# Reshaping a minibinder for a citrus DC1 domain

A tyrosine on a loop marks this site on the target, a DC1 domain-containing protein from Citrus. Around it lie a leucine, another tyrosine, cysteines and polar residues, all facing a helical, 64-residue minibinder. Every structure and outcome here is computed rather than measured.

Target sequence: MELQHFSHNHPLIFNNDKQTNNHSIDETCCSACGENLSSTSPAGHYGCVECKYFLHKTCAELPNEINHFLHPQHPLTLIAEFNSYNYCNACTDLSDGFFYDCVKCNFCIHSTCSSLPRVRKFECHQHPITLHINPAEESSIGICQICNIKTTPSCVAYYCTDCNFAAHFLCVHEEI

Starting binder: SPPTEEQQREARKLPRREGLRIRRRVQEEVRRRMGHHLSRDPLHEIVEREALEEVLEAVRERQQ

This is the structural model for those sequences.
Amino acid sequence: MELQHFSHNHPLIFNNDKQTNNHSIDETCCSACGENLSSTSPAGHYGCVECKYFLHKTCAELPNEINHFLHPQHPLTLIAEFNSYNYCNACTDLSDGFFYDCVKCNFCIHSTCSSLPRVRKFECHQHPITLHINPAEESSIGICQICNIKTTPSCVAYYCTDCNFAAHFLCVHEEI
Amino acid sequence: SPPTEEQQREARKLPRREGLRIRRRVQEEVRRRMGHHLSRDPLHEIVEREALEEVLEAVRERQQ
Repeated sequence: MELQHFSHNHPLIFNNDKQTNNHSIDETCCSACGENLSSTSPAGHYGCVECKYFLHKTCAELPNEINHFLHPQHPLTLIAEFNSYNYCNACTDLSDGFFYDCVKCNFCIHSTCSSLPRVRKFECHQHPITLHINPAEESSIGICQICNIKTTPSCVAYYCTDCNFAAHFLCVHEEI
Repeated sequence: SPPTEEQQREARKLPRREGLRIRRRVQEEVRRRMGHHLSRDPLHEIVEREALEEVLEAVRERQQ
């Protein structure tokens, strides 16, 4: 079926085939998140073949506005950034695509980062750790117990509510 | 040293997707070298500085 989506000027056509006449879902990336369409293959996808613009069904159905625990002060608005690129306030990665953005503040996060759980158990600590924004006051932030470098004021970090554990976002999420 | 206004203007001639690809690869290399502790703005400054030469070279190659 057809979808008029805020991020694209042409109607997007729904398709749930593993392979369409004009593209392979393994070789085509979602414009919102950069991952292959096959990452949510059974759910289907929306696309404009003429423009080579494709979205996972889940990405196409993202709410226009959310309240997020990383920025409780203001609602975040879904935006599509394809003329430039942004840094994510959570993972710090530079990318284009879909972001949840605060109209009033210099705060935005990837749409995919907005789905990260607030509390999760990782191997780096015996208790579940909480994702939060460090306070602005430097005396109130901890040293990352993974790399031994102080975490950054006003930036995303993990902490343990049960003990004095802190860690950088990227140190927890380990990259090759 | 920071990029000049002329370098910045010339760098913008590169198609966005190609420029983003170069910058993301440079970002991965910076993190591998410097660790995962850099916050957003310092990381961005280093990435832009280190990607500049490669971006400008890609612009020149397209003009040939």

Each variant changes one binder residue and is compared with the working design, the best so far, which at first is the starting binder.

## 1. Position 44

Q: Histidine 44, on the binder's third helix, rests against target Tyr87. What follows from changing histidine 44 to asparagine?

A: The variant underperforms in silico and has no reliable pose. Asparagine may be too short to cover the tyrosine ring.

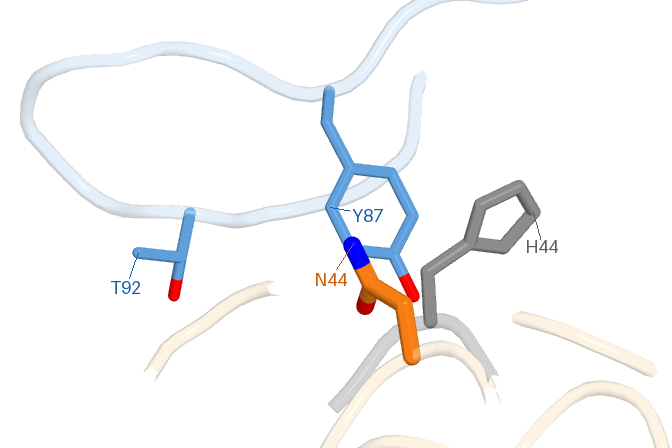
Histidine 44 to asparagine, overlaid on the earlier pose, with the old side chain gray, the new one orange, and target Tyr87 and Thr92 blue. In every panel, a dashed line is a polar contact in that particular model; the discussion ignores those that don't recur across predictions.

## 2. Position 27

Q: On the second helix, glutamine 27 hydrogen-bonds to the target backbone at Thr92 and Leu94. How does glutamine 27 to asparagine fare?

A: Predicted binding is weaker, and the binder's placement is uncertain. The shorter amide probably cannot reach those backbone groups.

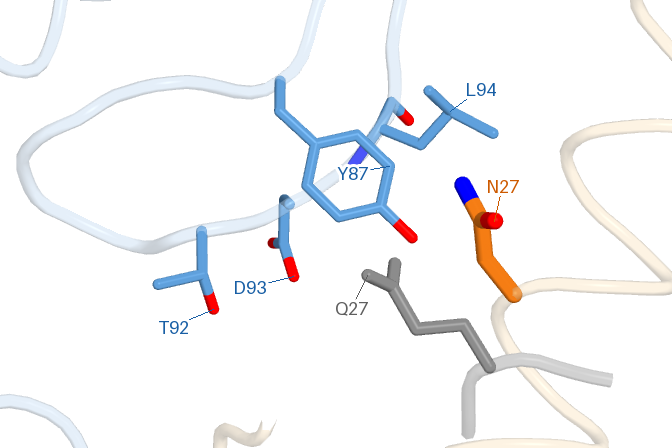
Glutamine 27 to asparagine, overlaid on the earlier pose, near target Thr92 and Leu94.

## 3. Position 48

Q: Glutamate 48, on the third helix, only grazes target Tyr85. What about glutamate 48 to tyrosine?

A: This variant underperforms in silico. No dependable pose emerges, so crowding by the added ring is only a guess.

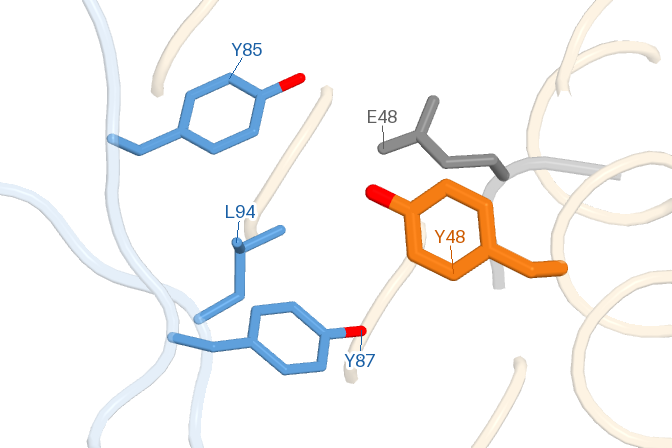
Glutamate 48 to tyrosine, overlaid on the earlier pose, near target Tyr85 and Tyr87.

## 4. Position 27

Q: Glutamine 27 still bonds to the backbone of target Thr92 and Leu94. What does glutamine 27 to lysine do?

A: The variant is predicted to bind more weakly, with no trustworthy pose. Lysine has the length, but its charge may be unwelcome beside target Leu94.

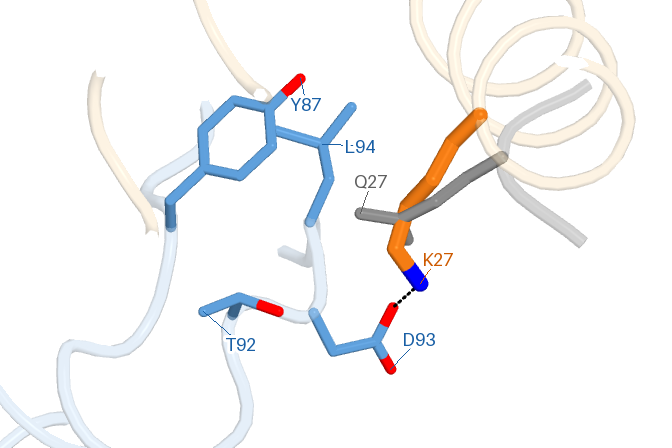
Glutamine 27 to lysine, near target Thr92, Asp93 and Leu94.

## 5. Position 27

Q: With the same backbone bonds at stake, what comes of glutamine 27 to leucine?

A: The variant outperforms in silico by a wide margin and becomes the working design. Leu27 packs against target Asp93, and binder Val47 now meets target Tyr87, although binder Arg31 loses its salt bridge to Asp93. A well-fitting nonpolar side chain seems worth more here than the hydrogen bonds.

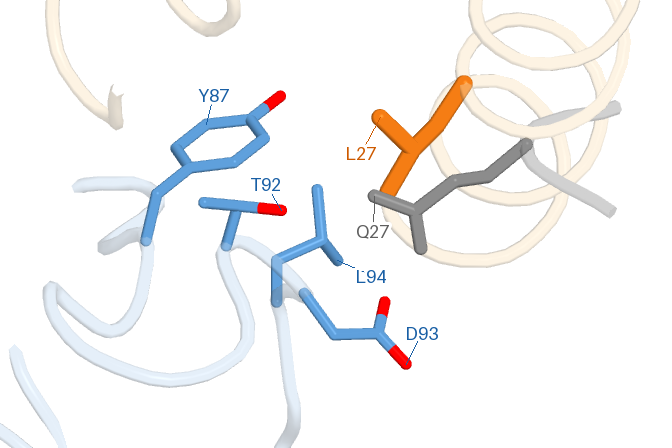
Glutamine 27 to leucine, near target Tyr87, Asp93 and Leu94.

## 6. Position 37

Q: Histidine 37, in a binder loop, lies against target Ile149 and His168. How does histidine 37 to leucine compare?

A: Weaker binding is predicted. Leu37 keeps only Ile149, while binder His36 picks up target His168 and leaves Ile176. The flat histidine ring may span this patch better.

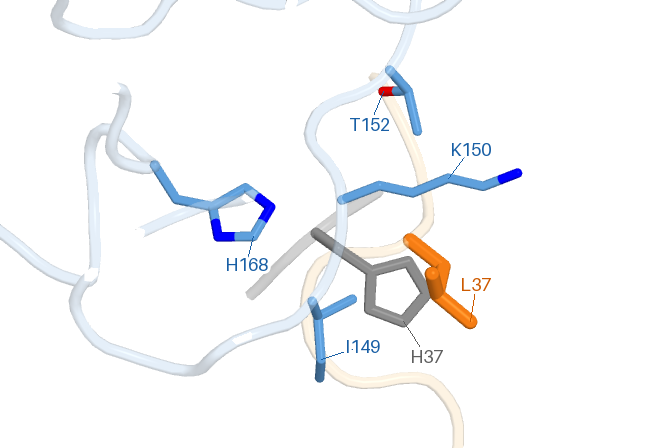
Histidine 37 to leucine, near target Ile149 and His168.

## 7. Position 17

Q: Arginine 17, on the second helix, makes no lasting contact with the target. What is the effect of arginine 17 to asparagine?

A: Predicted binding is about the same, and the working design stays. Asn17 is equally detached, which likely explains the tie. Elsewhere, binder Ser39 gains a backbone bond to target Pro153, while binder Leu27 and His36 lose target Asp93 and Ile176, respectively.

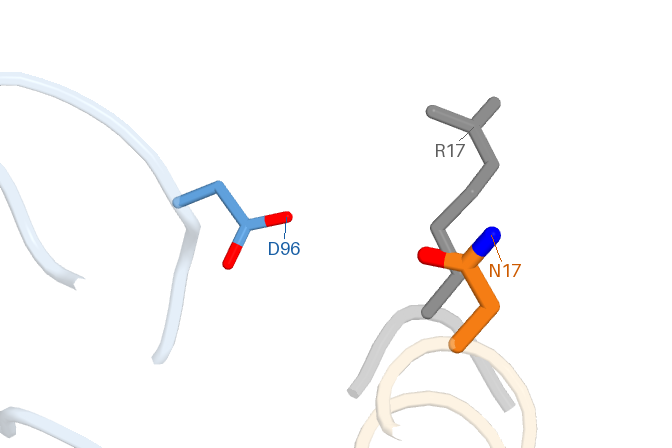
Arginine 17 to asparagine, with target Asp96.

## 8. Position 23

Q: Arginine 23, also on the second helix, lies along target Tyr85 and Leu94. Where does arginine 23 to phenylalanine lead?

A: It underperforms badly in silico, leaving the pose unresolved. Arginine's flexible stem may fit between these nonpolar neighbours in a way that a rigid ring cannot.

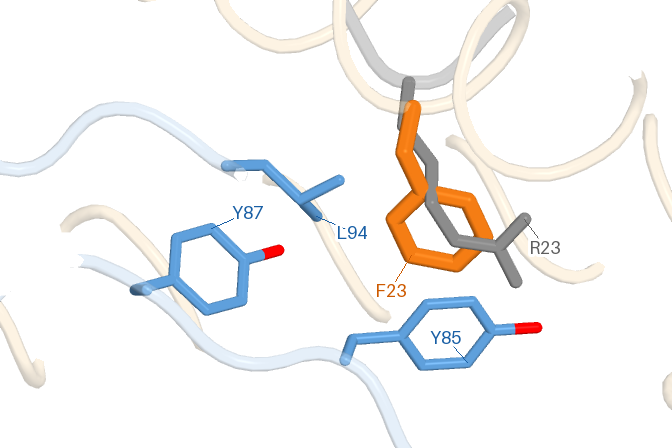
Arginine 23 to phenylalanine, near target Tyr85 and Leu94.

## 9. Position 40

Q: In the working design, arginine 40 of the third helix packs against target Tyr87, Cys88, Asn89 and Asn106. It hydrogen-bonds to both asparagine side chains and to the backbone of Tyr87 and Asn106. How does arginine 40 to isoleucine fare?

A: The variant is predicted to bind more weakly. Ile40 touches only Tyr87 and Asn89, and its side chain cannot form hydrogen bonds, the likely cost. Binder Ser39 also loses target Cys155, and binder Glu48 loses a hydrogen bond to Tyr87.

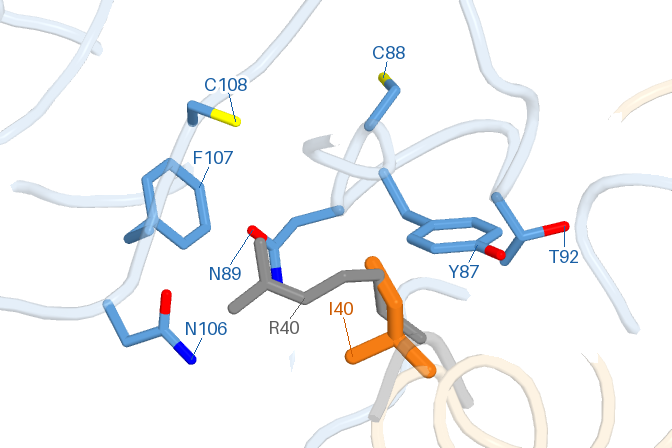
Arginine 40 to isoleucine, near target Tyr87, Asn89 and Asn106.

## 10. Position 39

Q: Serine 39, in the binder loop, sits against target Cys155. What happens with serine 39 to asparagine?

A: Predicted binding falls sharply, and no convincing pose remains. This spot may have room only for a small side chain.

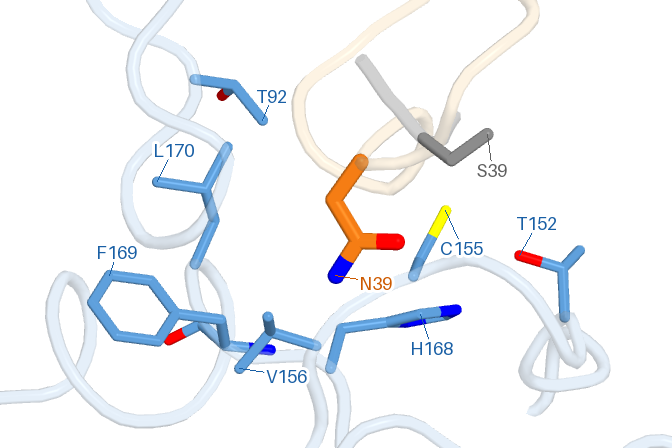
Serine 39 to asparagine, near target Thr152, Cys155 and His168.

## 11. Position 24

Q: From the second helix, arginine 24 hydrogen-bonds to the backbone of target Leu94. What about arginine 24 to valine?

A: Much weaker binding is predicted, without a settled pose. Valine's side chain cannot make that bond and suits helices less well, and either could matter.

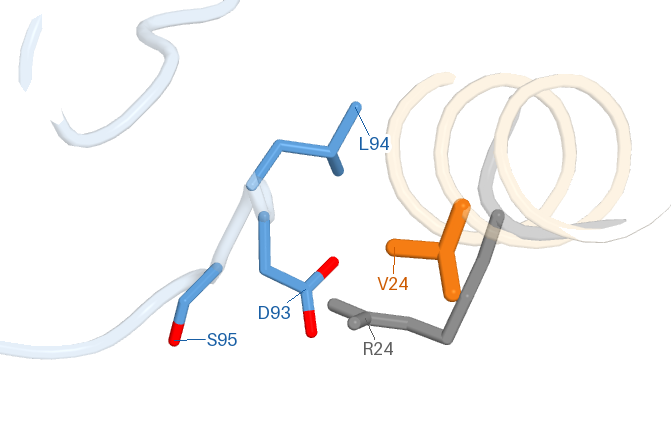
Arginine 24 to valine, overlaid on the earlier pose, near target Asp93 and Leu94.

## 12. Position 43

Q: Leucine 43, on the third helix, just brushes target Thr92. What does leucine 43 to methionine do?

A: The variant is predicted to bind more tightly and becomes the working design, keeping Leu27. Met43 packs against target Tyr87 and Thr92, probably because its longer, flexible chain fills a gap. Binder Leu27 also reaches Tyr87, though binder Arg31 loses a bond to the Thr92 backbone.

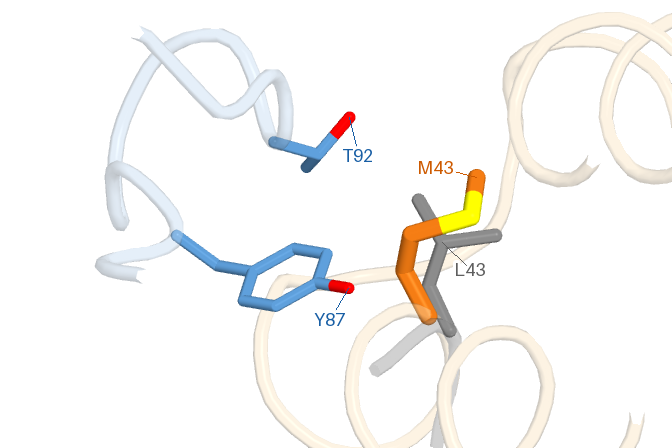
Leucine 43 to methionine, near target Tyr87 and Thr92.

## 13. Position 44

Q: Histidine 44 still rests against target Tyr87. How does histidine 44 to lysine compare?

A: It outperforms in silico, so Lys44 joins Leu27 and Met43 in the working design. Lysine keeps the Tyr87 contact, plausibly by laying a longer stem along the ring than asparagine could. Gains elsewhere may contribute too: binder Glu48, Leu20 and Arg16 add contacts with target Tyr87, Asp96 and Tyr85, respectively.

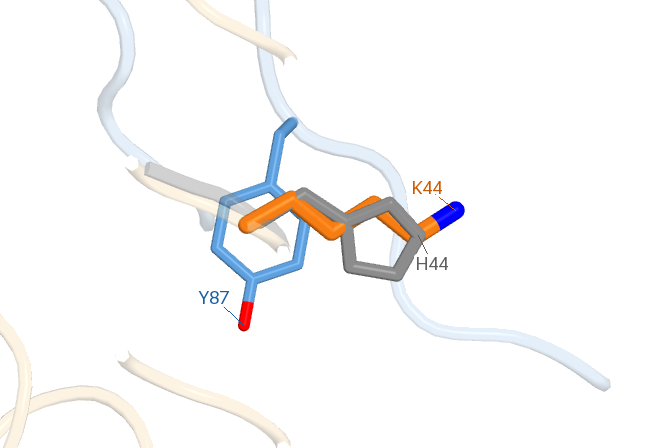
Histidine 44 to lysine, beside target Tyr87.

## 14. Position 31

Q: Arginine 31, on the second helix, hydrogen-bonds to target Thr92 and the Cys91 backbone while leaning on Leu170. What comes of arginine 31 to histidine?

A: The variant underperforms heavily in silico and cannot be placed with confidence. Histidine can form hydrogen bonds but probably lacks the reach to link these residues.

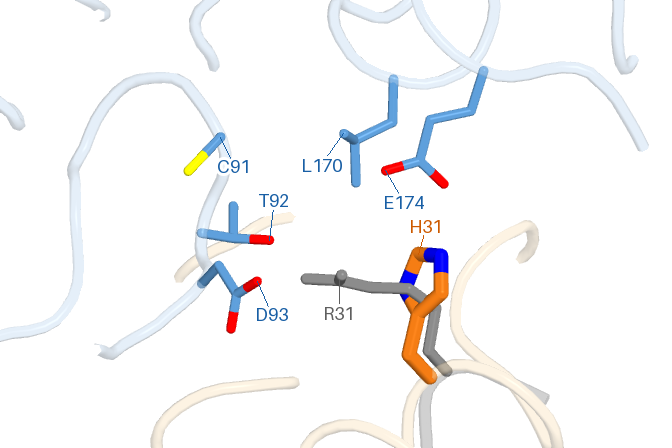
Arginine 31 to histidine, overlaid on the earlier pose, near target Cys91, Thr92 and Leu170.

## 15. Position 40

Q: Arginine 40 retains its hydrogen bonds to target Tyr87, Asn89 and Asn106. What follows from arginine 40 to leucine?

A: The variant is predicted to bind far more weakly. Leu40 packs against target Tyr87, Asn89 and Thr92, and binder Ser39 again leaves target Cys155. As with isoleucine, packing apparently cannot replace the polar network.

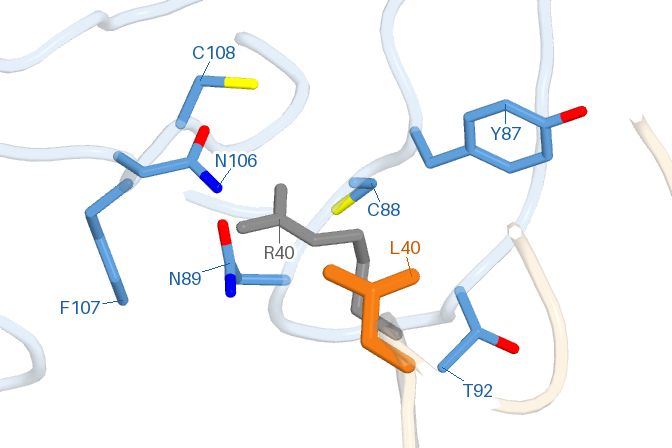
Arginine 40 to leucine, near target Tyr87, Asn89, Thr92 and Asn106.

## 16. Position 27

Q: Leucine 27 now nestles against target Tyr87 and Leu94. How does leucine 27 to isoleucine fare?

A: Predicted binding drops steeply, and the pose becomes uncertain. The two side chains are isomers, so shape is the likely cause: isoleucine branches nearer the backbone, which may spoil the fit or strain the helix.

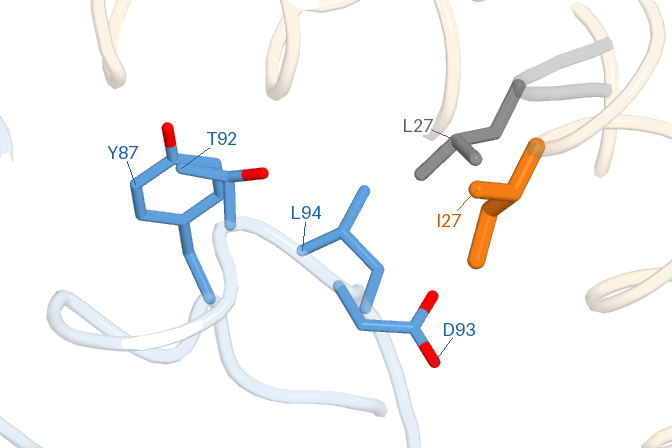
Leucine 27 to isoleucine, near target Tyr87 and Leu94.

## 17. Position 31

Q: Arginine 31 still links target Cys91, Thr92 and Leu170. What is the effect of arginine 31 to leucine?

A: In silico the variant underperforms by a large margin, with no reliable pose. Together with histidine, this suggests that the position needs a long side chain with a hydrogen-bonding tip.

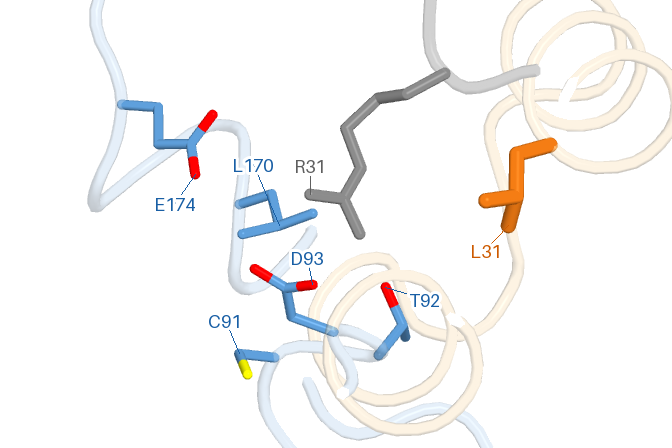
Arginine 31 to leucine, overlaid on the earlier pose, near target Cys91, Thr92 and Leu170.

## 18. Position 40

Q: Arginine 40 spans the target from Tyr87 to Asn106. Where does arginine 40 to tyrosine lead?

A: Far weaker binding is predicted. Tyr40 keeps the Tyr87 backbone bond and packs against Tyr87, Cys88 and Asn89, but binder Ser39 and Leu27 lose target Cys155 and Tyr87, respectively. Like isoleucine and leucine, tyrosine misses the bonds to Asn89 and Asn106, which likely depend on arginine's forked tip.

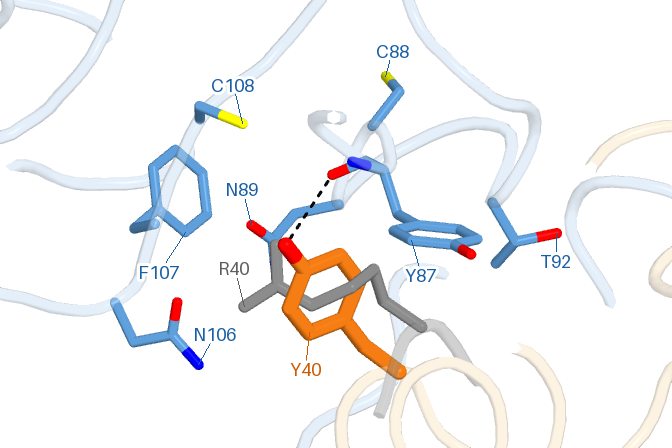
Arginine 40 to tyrosine, near target Tyr87, Cys88, Asn89 and Asn106.

## What this target wants

The best design is variant 13, combining glutamine 27 to leucine, leucine 43 to methionine and histidine 44 to lysine. It is predicted to bind far more tightly than the starting binder, with a confidently modelled interface.

Final binder: SPPTEEQQREARKLPRREGLRIRRRVLEEVRRRMGHHLSRDPMKEIVEREALEEVLEAVRERQQ

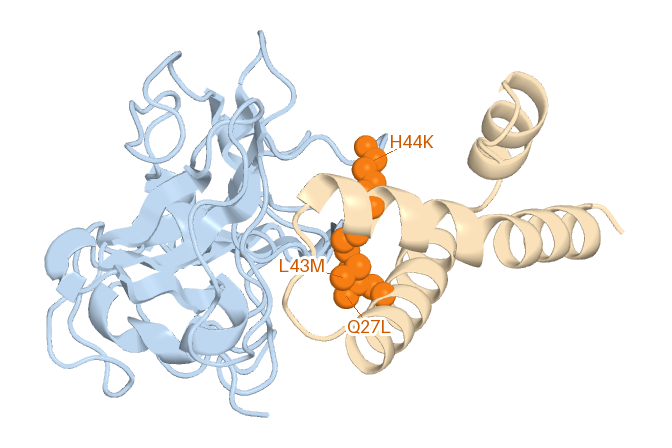
The final complex, with the target pale blue, the binder pale orange and the changed side chains as orange spheres.

The predictions favor surrounding target Tyr87 with binder Leu27, Lys44, Val47 and Glu48, while flexible Met43 covers nearby target Thr92. Position 27 does best with leucine in particular, and position 44 with a long stem.

They also favor keeping the binder's interface arginines. Arg40 bonds to target Tyr87, Asn89 and Asn106, Arg31 to Cys91 and Thr92, and Arg24 to Asp93 and Leu94, while Arg23 lies along Tyr85 and Leu94. Binder Arg16 and Leu20 hold the region around target Tyr85 and Asp96, though neither is tested here. In the binder loop, the models prefer a histidine ring at 37 and a small serine at 39.

The changes to avoid, according to the predictions, are shorter or aromatic replacements for the tested interface arginines, asparagine at 39 or 44, tyrosine at 48, and polar side chains or isoleucine at 27.